Fitting an antibody to an N-acetyltransferase domain

A glutamate on one of the target's loops is the landmark of this site, ringed in the starting antibody by histidine, tyrosine, lysine and arginine side chains. The target is an N-acetyltransferase domain-containing protein, and the binder is an antibody Fv. No binding measurements feature here; every structure and outcome is computed.

Target: MTTLFKAMEFQLKTERLDLSMWEESDSAWMRELIGERGVDMPTLDAVRSMLIEMRKKASENGISLLTIRRRDEGDFIGYCGLIIGRSTLEEPEIAYELFRSAHRKGYATEAASVVLDAAIATGRRRLWSTVGAWNVASFRVLEKIGFERHHSTWDERGEIVWNVRDL

Starting binder: VH: EVQLVESGGGLVQPGGSLRLSCAASGFSKKSNFVHWVRQAPGKGLEWVAYIFAKKNITYYADSVKGRFTISADTSKNTAYLQMNSLRAEDTAVYYCARKNWIFPFFEYPNDYWGQGTLVTVSS VL: DIQMTQSPSSLSASVGDRVTITCRASQSIGSALAWYQQKPGKAPKLLIYSGDYLQSGVPSRFSGSRSGTDFTLTISSLQPEDFATYYCQQGLDSRERTFGQGTKVEIK

Predicted complex (target, then binder):
Amino acid sequence: MTTLFKAMEFQLKTERLDLSMWEESDSAWMRELIGERGVDMPTLDAVRSMLIEMRKKASENGISLLTIRRRDEGDFIGYCGLIIGRSTLEEPEIAYELFRSAHRKGYATEAASVVLDAAIATGRRRLWSTVGAWNVASFRVLEKIGFERHHSTWDERGEIVWNVRDL
Amino acid sequence: EVQLVESGGGLVQPGGSLRLSCAASGFSKKSNFVHWVRQAPGKGLEWVAYIFAKKNITYYADSVKGRFTISADTSKNTAYLQMNSLRAEDTAVYYCARKNWIFPFFEYPNDYWGQGTLVTVSS
Amino acid sequence: DIQMTQSPSSLSASVGDRVTITCRASQSIGSALAWYQQKPGKAPKLLIYSGDYLQSGVPSRFSGSRSGTDFTLTISSLQPEDFATYYCQQGLDSRERTFGQGTKVEIK
């Protein structure tokens, strides 16, 4: 039960953004966000079930993805945070995804920067991020927050680039 | 409601050919990720082939490379498996399966499956 | 090549028993493992994804866990409808989607 790491802060603020833990009421907009991927939309019940599991794992692991809300506008624009993903609890992945309408406004970098600070505060020494080779915008965000390309694996969509940052 | 229906199975002699279809219905968007998985009588599951139709990316199990071809017609929301030079060991129930993106994970588990179509290769 | 070694190949159990099934990956796959249930004459059904996330609509008596490259499916209190064959599948390298050999859970 004992870990070497502190739990990350689940309430974070930036100049423009509030990041916070998921609630079941977020299932509707999260479903819409998944729909922008150009794949089959999950049912609302499936998204709600996933959010319940995410909250449970956050409590167990001390890391989580967080909602991103624009403070002045009051709307949710996506998520950013830490997950085990393809890696480990000791060297987790940073992950983010925003609605297209929120792209190219510096929000992803702003959110990822505060999540990076939260990860450092846990005592971790390394983070990963896995990004499809086609996702140029995501590489720009990672570059701005000090990640470097490490190696590749392949999934059904093609090449997946593993990016790393020592903390 | 989402449904996947396989068709085109049947009895065929060794060396023969069959074409399987996997028709999708009830999806809000076209399927982009289709797998074929087979199961010989009394045996376990064996992955056969995969297509990502949007990018025309395909992969095949070594046991079927050069003999099977996977394709898709996105206008019909249908994937196909062309099976040539069939052998007795190809006898199996063939399932099509579709993956879903389940945030926050980047793996694509097969959470939609058809009922399967039987292929029997026998002289 | 990622090999998935599933054990046991079969087991006998009674209703109410705790059942544990293990898959070992030949190399690190992170959390990229799924568990499926299959009943005779039926297609497989997804139970667990990403090592330990419960699929929507699956009873809470099912759980997954991970220790390194060892993954475990647990049924905390076996029910009559749980007599089936269970498969793991690695999802890390899409160029070869490897299933475990399967575990048949039978009535004692």

H: and L: mark the binder's heavy and light chains, each numbered sequentially. Residues without a prefix, like that glutamate, Glu156, are the target's. Each design applies swaps to the baseline, the best binder so far.

1. Q: Is H:F27Y + H:Y59F + H:R98K + L:Y53P likely to hurt the interaction? A: Yes, it is predicted to hurt badly. In the baseline, H:Phe27 and H:Arg98 engage Asp40, and L:Tyr53 lies against Glu53, Met54 and Lys57. The variant cannot be placed reliably on the target, so no single swap can be blamed.

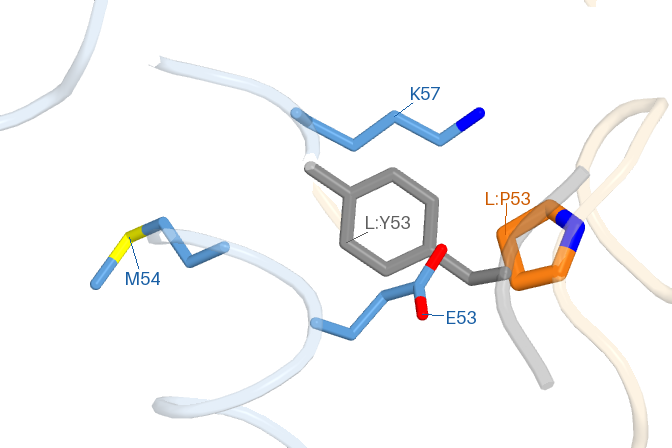
L:Y53P beside Glu53, Met54 and Lys57, with the old side chain gray, the new one orange and target residues blue. The close-ups each come from a single predicted structure, whose polar contacts are dashed; the text follows the consensus of the predictions, so the two can differ.

2. Q: Rate H:Y59R + H:R98Y + L:L92D as positive, negative or null for affinity. A: Negative, by prediction. L:Asp92 in CDR-L3 gains a salt bridge to Arg86, but H:Tyr98 gives up the one to Asp40, and H:Arg59 finds no lasting partner. H:His35 and H:Tyr50 also lose contacts with Glu156, so the new charge pair apparently cannot cover the losses.

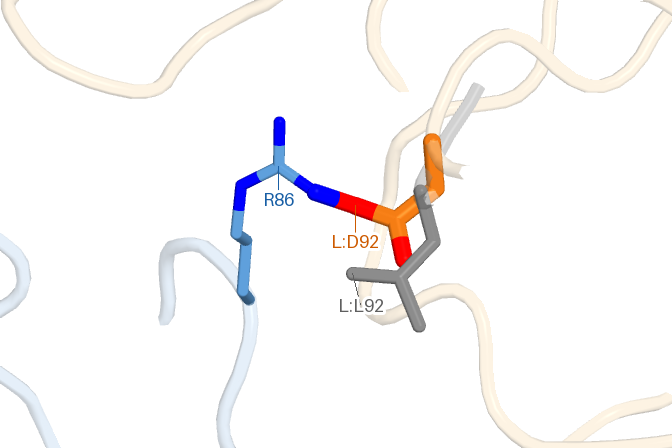
L:L92D beside Arg86.

3. Q: Does H:N32S + H:F105H + H:F106L + L:S31N strengthen, weaken or preserve binding? A: Strengthens, by the computed estimate. In CDR-H3, the idle H:Phe105 becomes a histidine that meets Ala95 and hydrogen-bonds to the Thr130 backbone. H:Leu106 trades Arg86 for Met50 and Ile83, natural partners for a hydrophobic side chain. Both may help, while H:Ser32 and L:Asn31 only graze the target. This becomes the baseline.

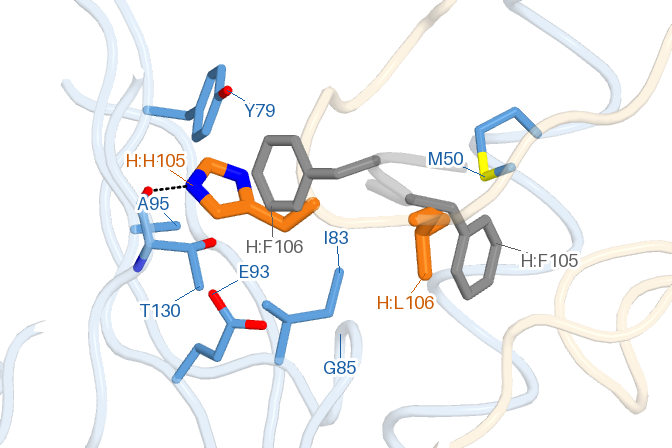
H:F106L + H:F105H near Met50, Ile83, Ala95 and Thr130, with the old binder overlaid on the new pose.

4. Q: True or false: H:Y50Q + H:K55R + H:I102L + L:Y53A binds less tightly than the baseline. A: True, far less tightly in the prediction. H:Ile102 sits among Ile34, Pro42, Ala46, Val47 and Met50, whereas leucine leaves that hydrophobic patch and just brushes Glu156. H:Gln50 loosens on Glu156 and L:Ala53 loses the helix around Glu53. H:Arg55 reaches Trp134, but the lost packing probably dominates.

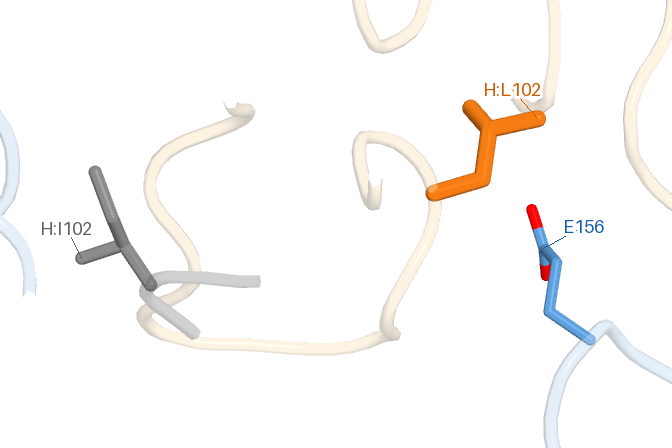
H:I102L near Glu156, with the old binder overlaid on the new pose.

5. Q: If the binder carried H:K55R + H:K99P + H:N100L, would binding get stronger? A: Yes, it is predicted to. H:Arg55 in CDR-H2 keeps lysine's hydrogen bond to the Arg157 backbone and adds Trp134, whose ring suits a flat, cationic group. H:Pro99 sacrifices a salt bridge to Glu156, and neither it nor H:Leu100 holds the target, though they may shape CDR-H3. All three carry forward.

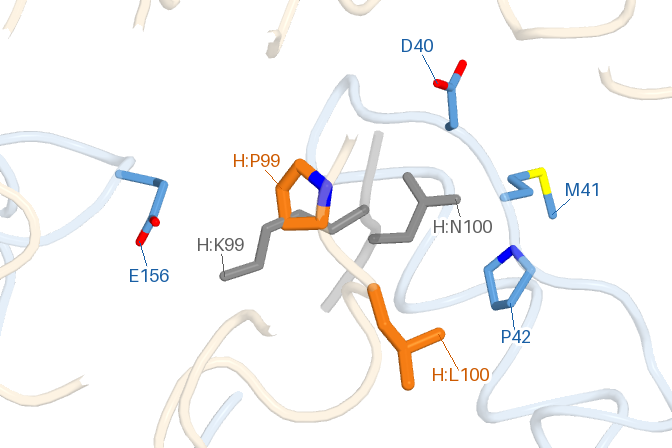
H:N100L + H:K99P near Asp40, Met41, Pro42 and Glu156.

6. Q: Is H:P104Y + L:S94G likely to hurt the interaction? A: Yes, the prediction says so. H:Pro104 touches Arg37 and bonds through its backbone to Arg86; tyrosine exchanges both for Ile83. L:Gly94 loses serine's hydrogen bonds to Trp154 and Glu156. Both swaps add backbone freedom, which may unsettle the loops.

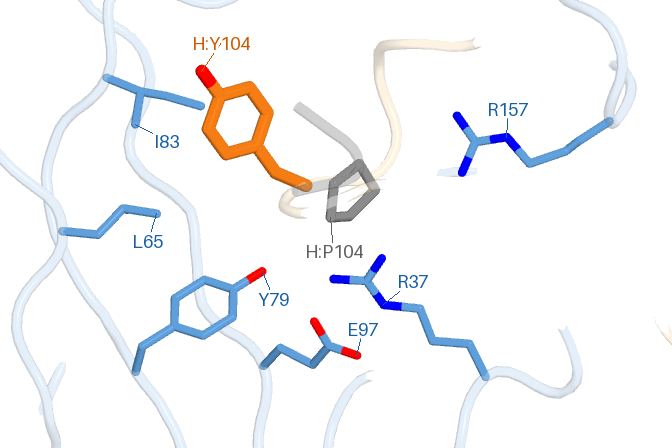
H:P104Y near Arg37, Ile83 and Arg157.

7. Q: Rate H:F33I + H:I102F for affinity. A: Negative, as modelled. H:Phe102 keeps isoleucine's partners, while H:Ile33 in CDR-H1 exchanges Val39 for Glu156. The direct contacts explain little, although H:Tyr50 and H:Tyr59 lose their bonds to the backbone of the Glu156 loop.

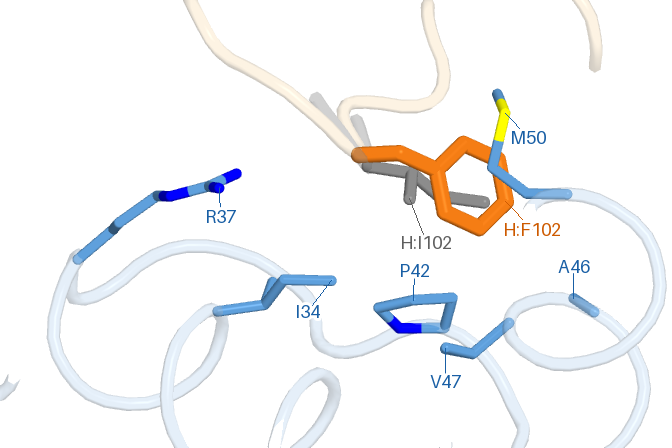
H:I102F among Arg37, Pro42, Ala46, Val47 and Met50.

8. Q: Does H:Y59S + H:F103Y + H:L106M + L:S94I strengthen, weaken or preserve binding? A: Weakens, by the computed estimate. H:Phe103 fills a pocket of Trp22, Met30, Met50, Leu51, Met54, Leu65 and Tyr79. Tyrosine retains only Met50 and Met54, perhaps because its hydroxyl is costly to bury. H:Met106 loses Met50 and Ile83, H:Ser59 loses Asp155, and L:Ile94 has no hydroxyl for Glu156.

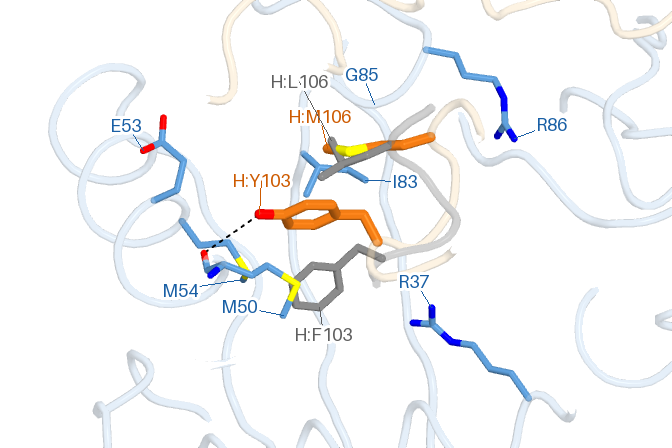
H:F103Y + H:L106M near Met50, Met54, Ile83 and Arg86.

9. Q: True or false: H:P104L + H:Y108F + L:Y53I + L:D93P binds less tightly than the baseline. A: True, and the predicted drop is large. The pose shifts. H:Tyr108 hydrogen-bonds to Arg157, but phenylalanine cannot and lands in the hydrophobic patch around Val47. H:Leu104 moves to Arg157, L:Pro93 meets Asp155 and L:Ile53 comes away. Any of these could drive the rearrangement.

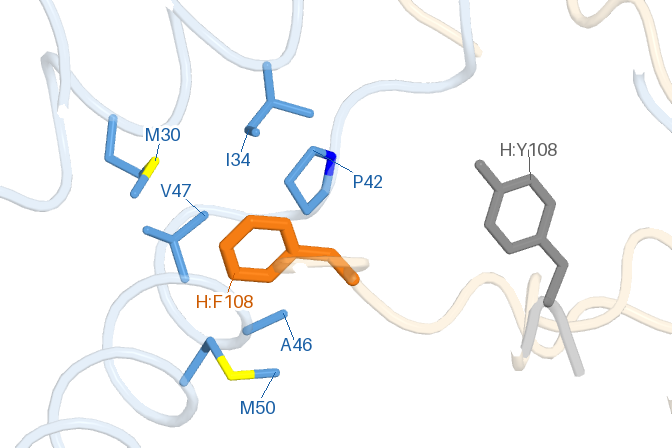
H:Y108F among Ile34, Pro42, Val47 and Met50, with the old binder overlaid on the new pose.

10. Q: If the binder carried H:S31V + H:I102V + H:Y108P + L:D52S, would binding get stronger? A: No, it is predicted to weaken. H:Val102 stays in the hydrophobic patch, and H:Val31 gives up only a glancing touch. The likelier costs are polar: H:Pro108 loses Arg157, and L:Ser52 loses aspartate's salt bridge to Lys57.

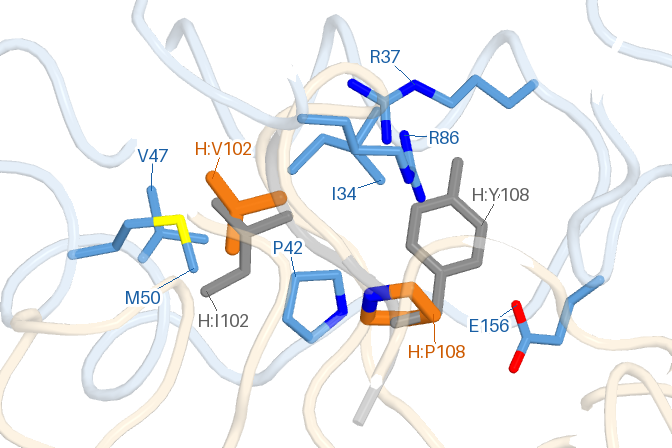
H:I102V + H:Y108P near Ile34, Val47, Met50 and Glu156.

11. Q: Is H:P104S + L:Y53W + L:R97S likely to hurt the interaction? A: Yes, in the prediction it does. L:Trp53 covers more helix, adding Met50 and Met54. However, L:Ser97 drops the salt bridge to Glu156, H:His35 lets go of it too, and H:Ser104 trades Arg37 and Arg86 for Arg157. Leaving the glutamate short of partners may outweigh the extra packing.

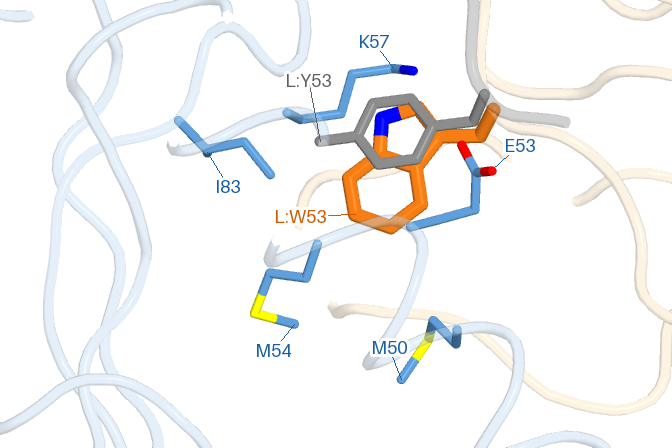
L:Y53W against Met50, Glu53, Met54 and Lys57.

12. Q: Rate H:S31K + H:R55Y for affinity. A: Negative, by prediction. H:Tyr55 keeps neither Trp134 nor the bond to the Arg157 backbone. Position H:31 is marginal before and after, so losing the arginine is the likelier cause.

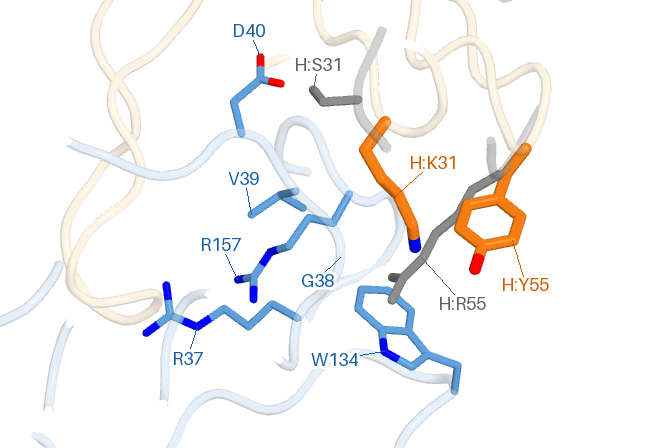
H:S31K + H:R55Y near Gly38, Val39, Trp134 and Arg157.

13. Q: Does H:Y50R + H:W101D + H:F103M + H:H105T strengthen, weaken or preserve binding? A: Weakens it sharply, by the computed estimate. H:Asp101 gains a salt bridge to Arg37, but H:Met103 keeps only Met50 of the pocket, suggesting that a flexible chain is a poor substitute for the ring. H:Arg50 loses the bond to the Glu156 backbone, and H:Thr105 leaves Ala95.

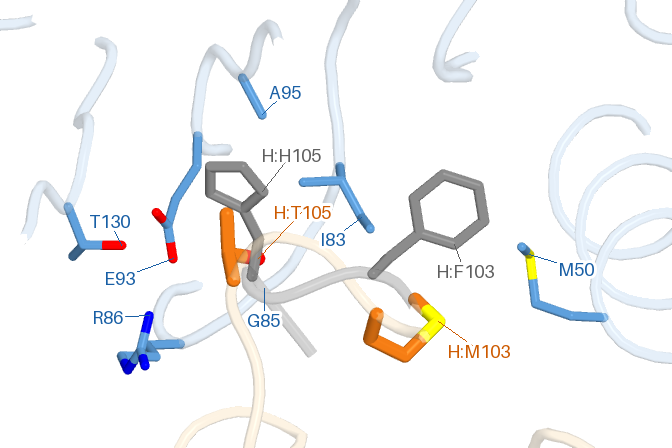
H:F103M + H:H105T near Met50, Arg86 and Ala95.

14. Q: True or false: H:S28G + H:Y108D + L:S94N binds less tightly than the baseline. A: True, much less tightly as modelled. H:Asp108 abandons Arg157 and puts a negative charge beside Glu156, where repulsion is likely. L:Asn94 keeps the backbone bond to Trp154 but loses the hydrogen bond to Glu156, and H:Gly28 loses one to Asp40.

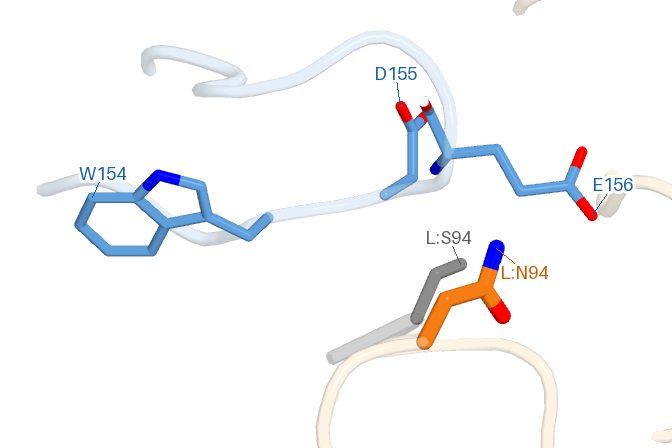
L:S94N beside Trp154, Asp155 and Glu156.

15. Q: If the binder carried H:S28Y + L:I29T + L:N31D + L:Y49W, would binding get stronger? A: No, predicted binding falls steeply. L:Asp31 in CDR-L1 loses asparagine's backbone bond to Ser87, and H:Tyr28 loses serine's to Asp40. L:Thr29 drifts off Arg86, while L:Trp49 still meets Met50. These modest changes do not fully explain the drop.

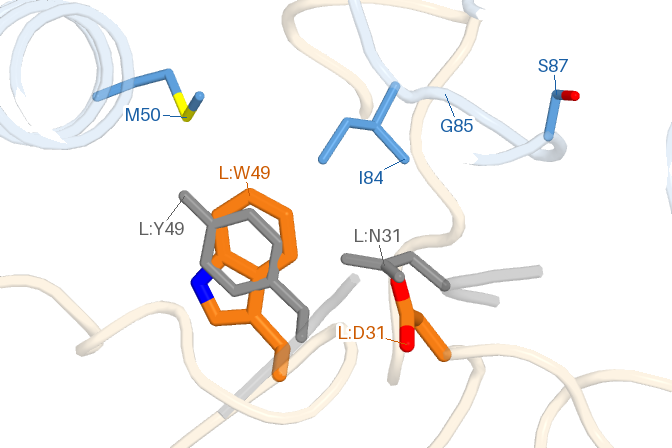
L:N31D + L:Y49W near Met50, Ile84 and Ser87.

16. Q: Is H:S28N + H:F103M + H:H105R + L:L92W likely to hurt the interaction? A: Yes, harm is predicted. H:Arg105 adds a salt bridge to Glu93, and L:Trp92 extends to Arg86 and Thr153. Yet H:Met103 again leaves most of the pocket untouched, plausibly the main cost, and H:Asn28 loses the bond to Asp40.

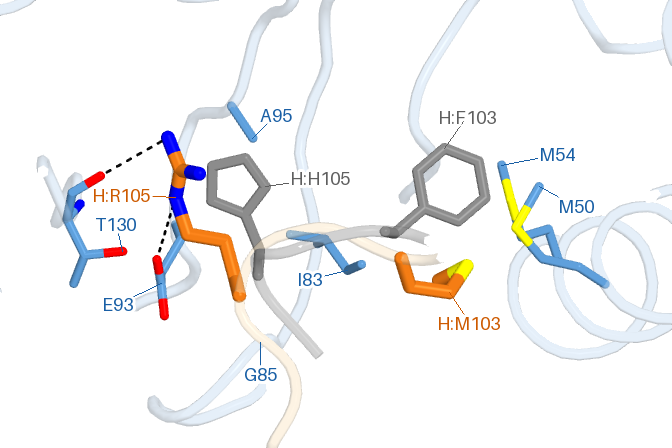
H:H105R + H:F103M near Met50, Met54, Glu93 and Thr130.

17. Q: Rate H:W101G + L:L92F for affinity. A: Positive, by prediction. H:Trp101 only skims the target, whereas glycine bonds through its backbone to Arg37, perhaps because shedding bulk lets the loop settle. L:Phe92 keeps leucine's contact with Trp162 and adds Arg86 and Thr153, neighbors that suit a broad ring. Both carry forward, and their contributions cannot be separated.

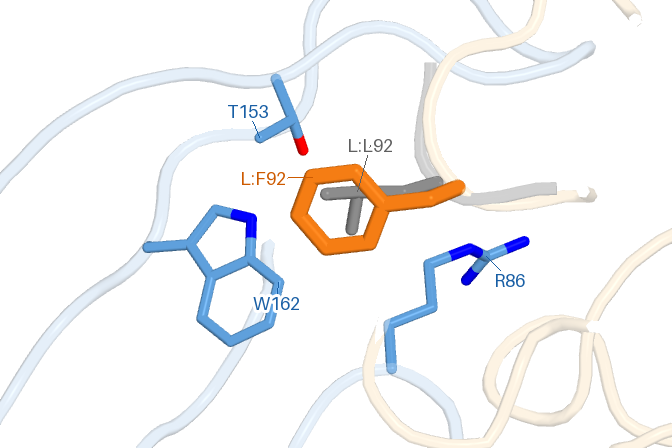
L:L92F among Arg86, Thr153 and Trp162.

Design 17 is the overall best, predicted to bind far better than the start, with a confidently modelled interface. It combines the swaps from designs 3, 5 and 17.

Final binder: VH: EVQLVESGGGLVQPGGSLRLSCAASGFSKKSSFVHWVRQAPGKGLEWVAYIFAKRNITYYADSVKGRFTISADTSKNTAYLQMNSLRAEDTAVYYCARPLGIFPHLEYPNDYWGQGTLVTVSS VL: DIQMTQSPSSLSASVGDRVTITCRASQSIGNALAWYQQKPGKAPKLLIYSGDYLQSGVPSRFSGSRSGTDFTLTISSLQPEDFATYYCQQGFDSRERTFGQGTKVEIK

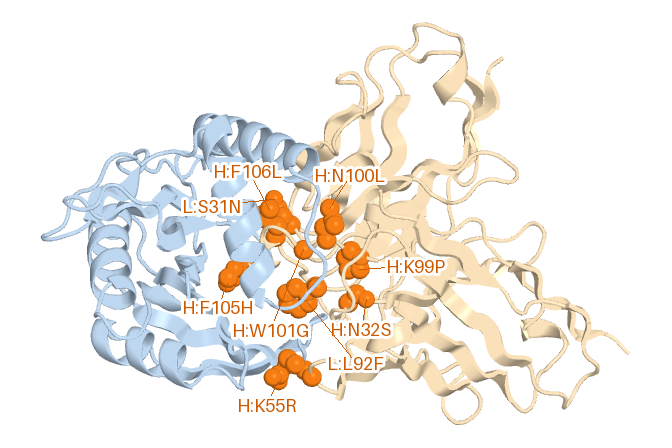
The final complex, target pale blue and binder pale orange, with side chains that differ from the start as orange spheres.

What does this target want? Swaps always come in groups here, so single-position preferences are inferences. The predictions favor a hydrophobic CDR-H3 tip: H:Phe103 in the pocket around Leu65, H:Ile102 by Val47 and H:Leu106 against Met50 and Ile83. Around these, they favor glycine at H:101, proline at H:104 and histidine at H:105.

The Glu156 loop is best served by hydrogen-bonding and cationic partners: H:His35, H:Tyr50, H:Arg55, H:Tyr59, H:Tyr108, L:Ser94 and L:Arg97. H:Arg98 pairs with Asp40, while the rings of L:Tyr53 and L:Phe92 cover the Lys57 helix and Trp162. The predictions argue against negative charge beside Glu156, stripping that loop of hydrogen bonds, and giving up pocket packing for a new salt bridge.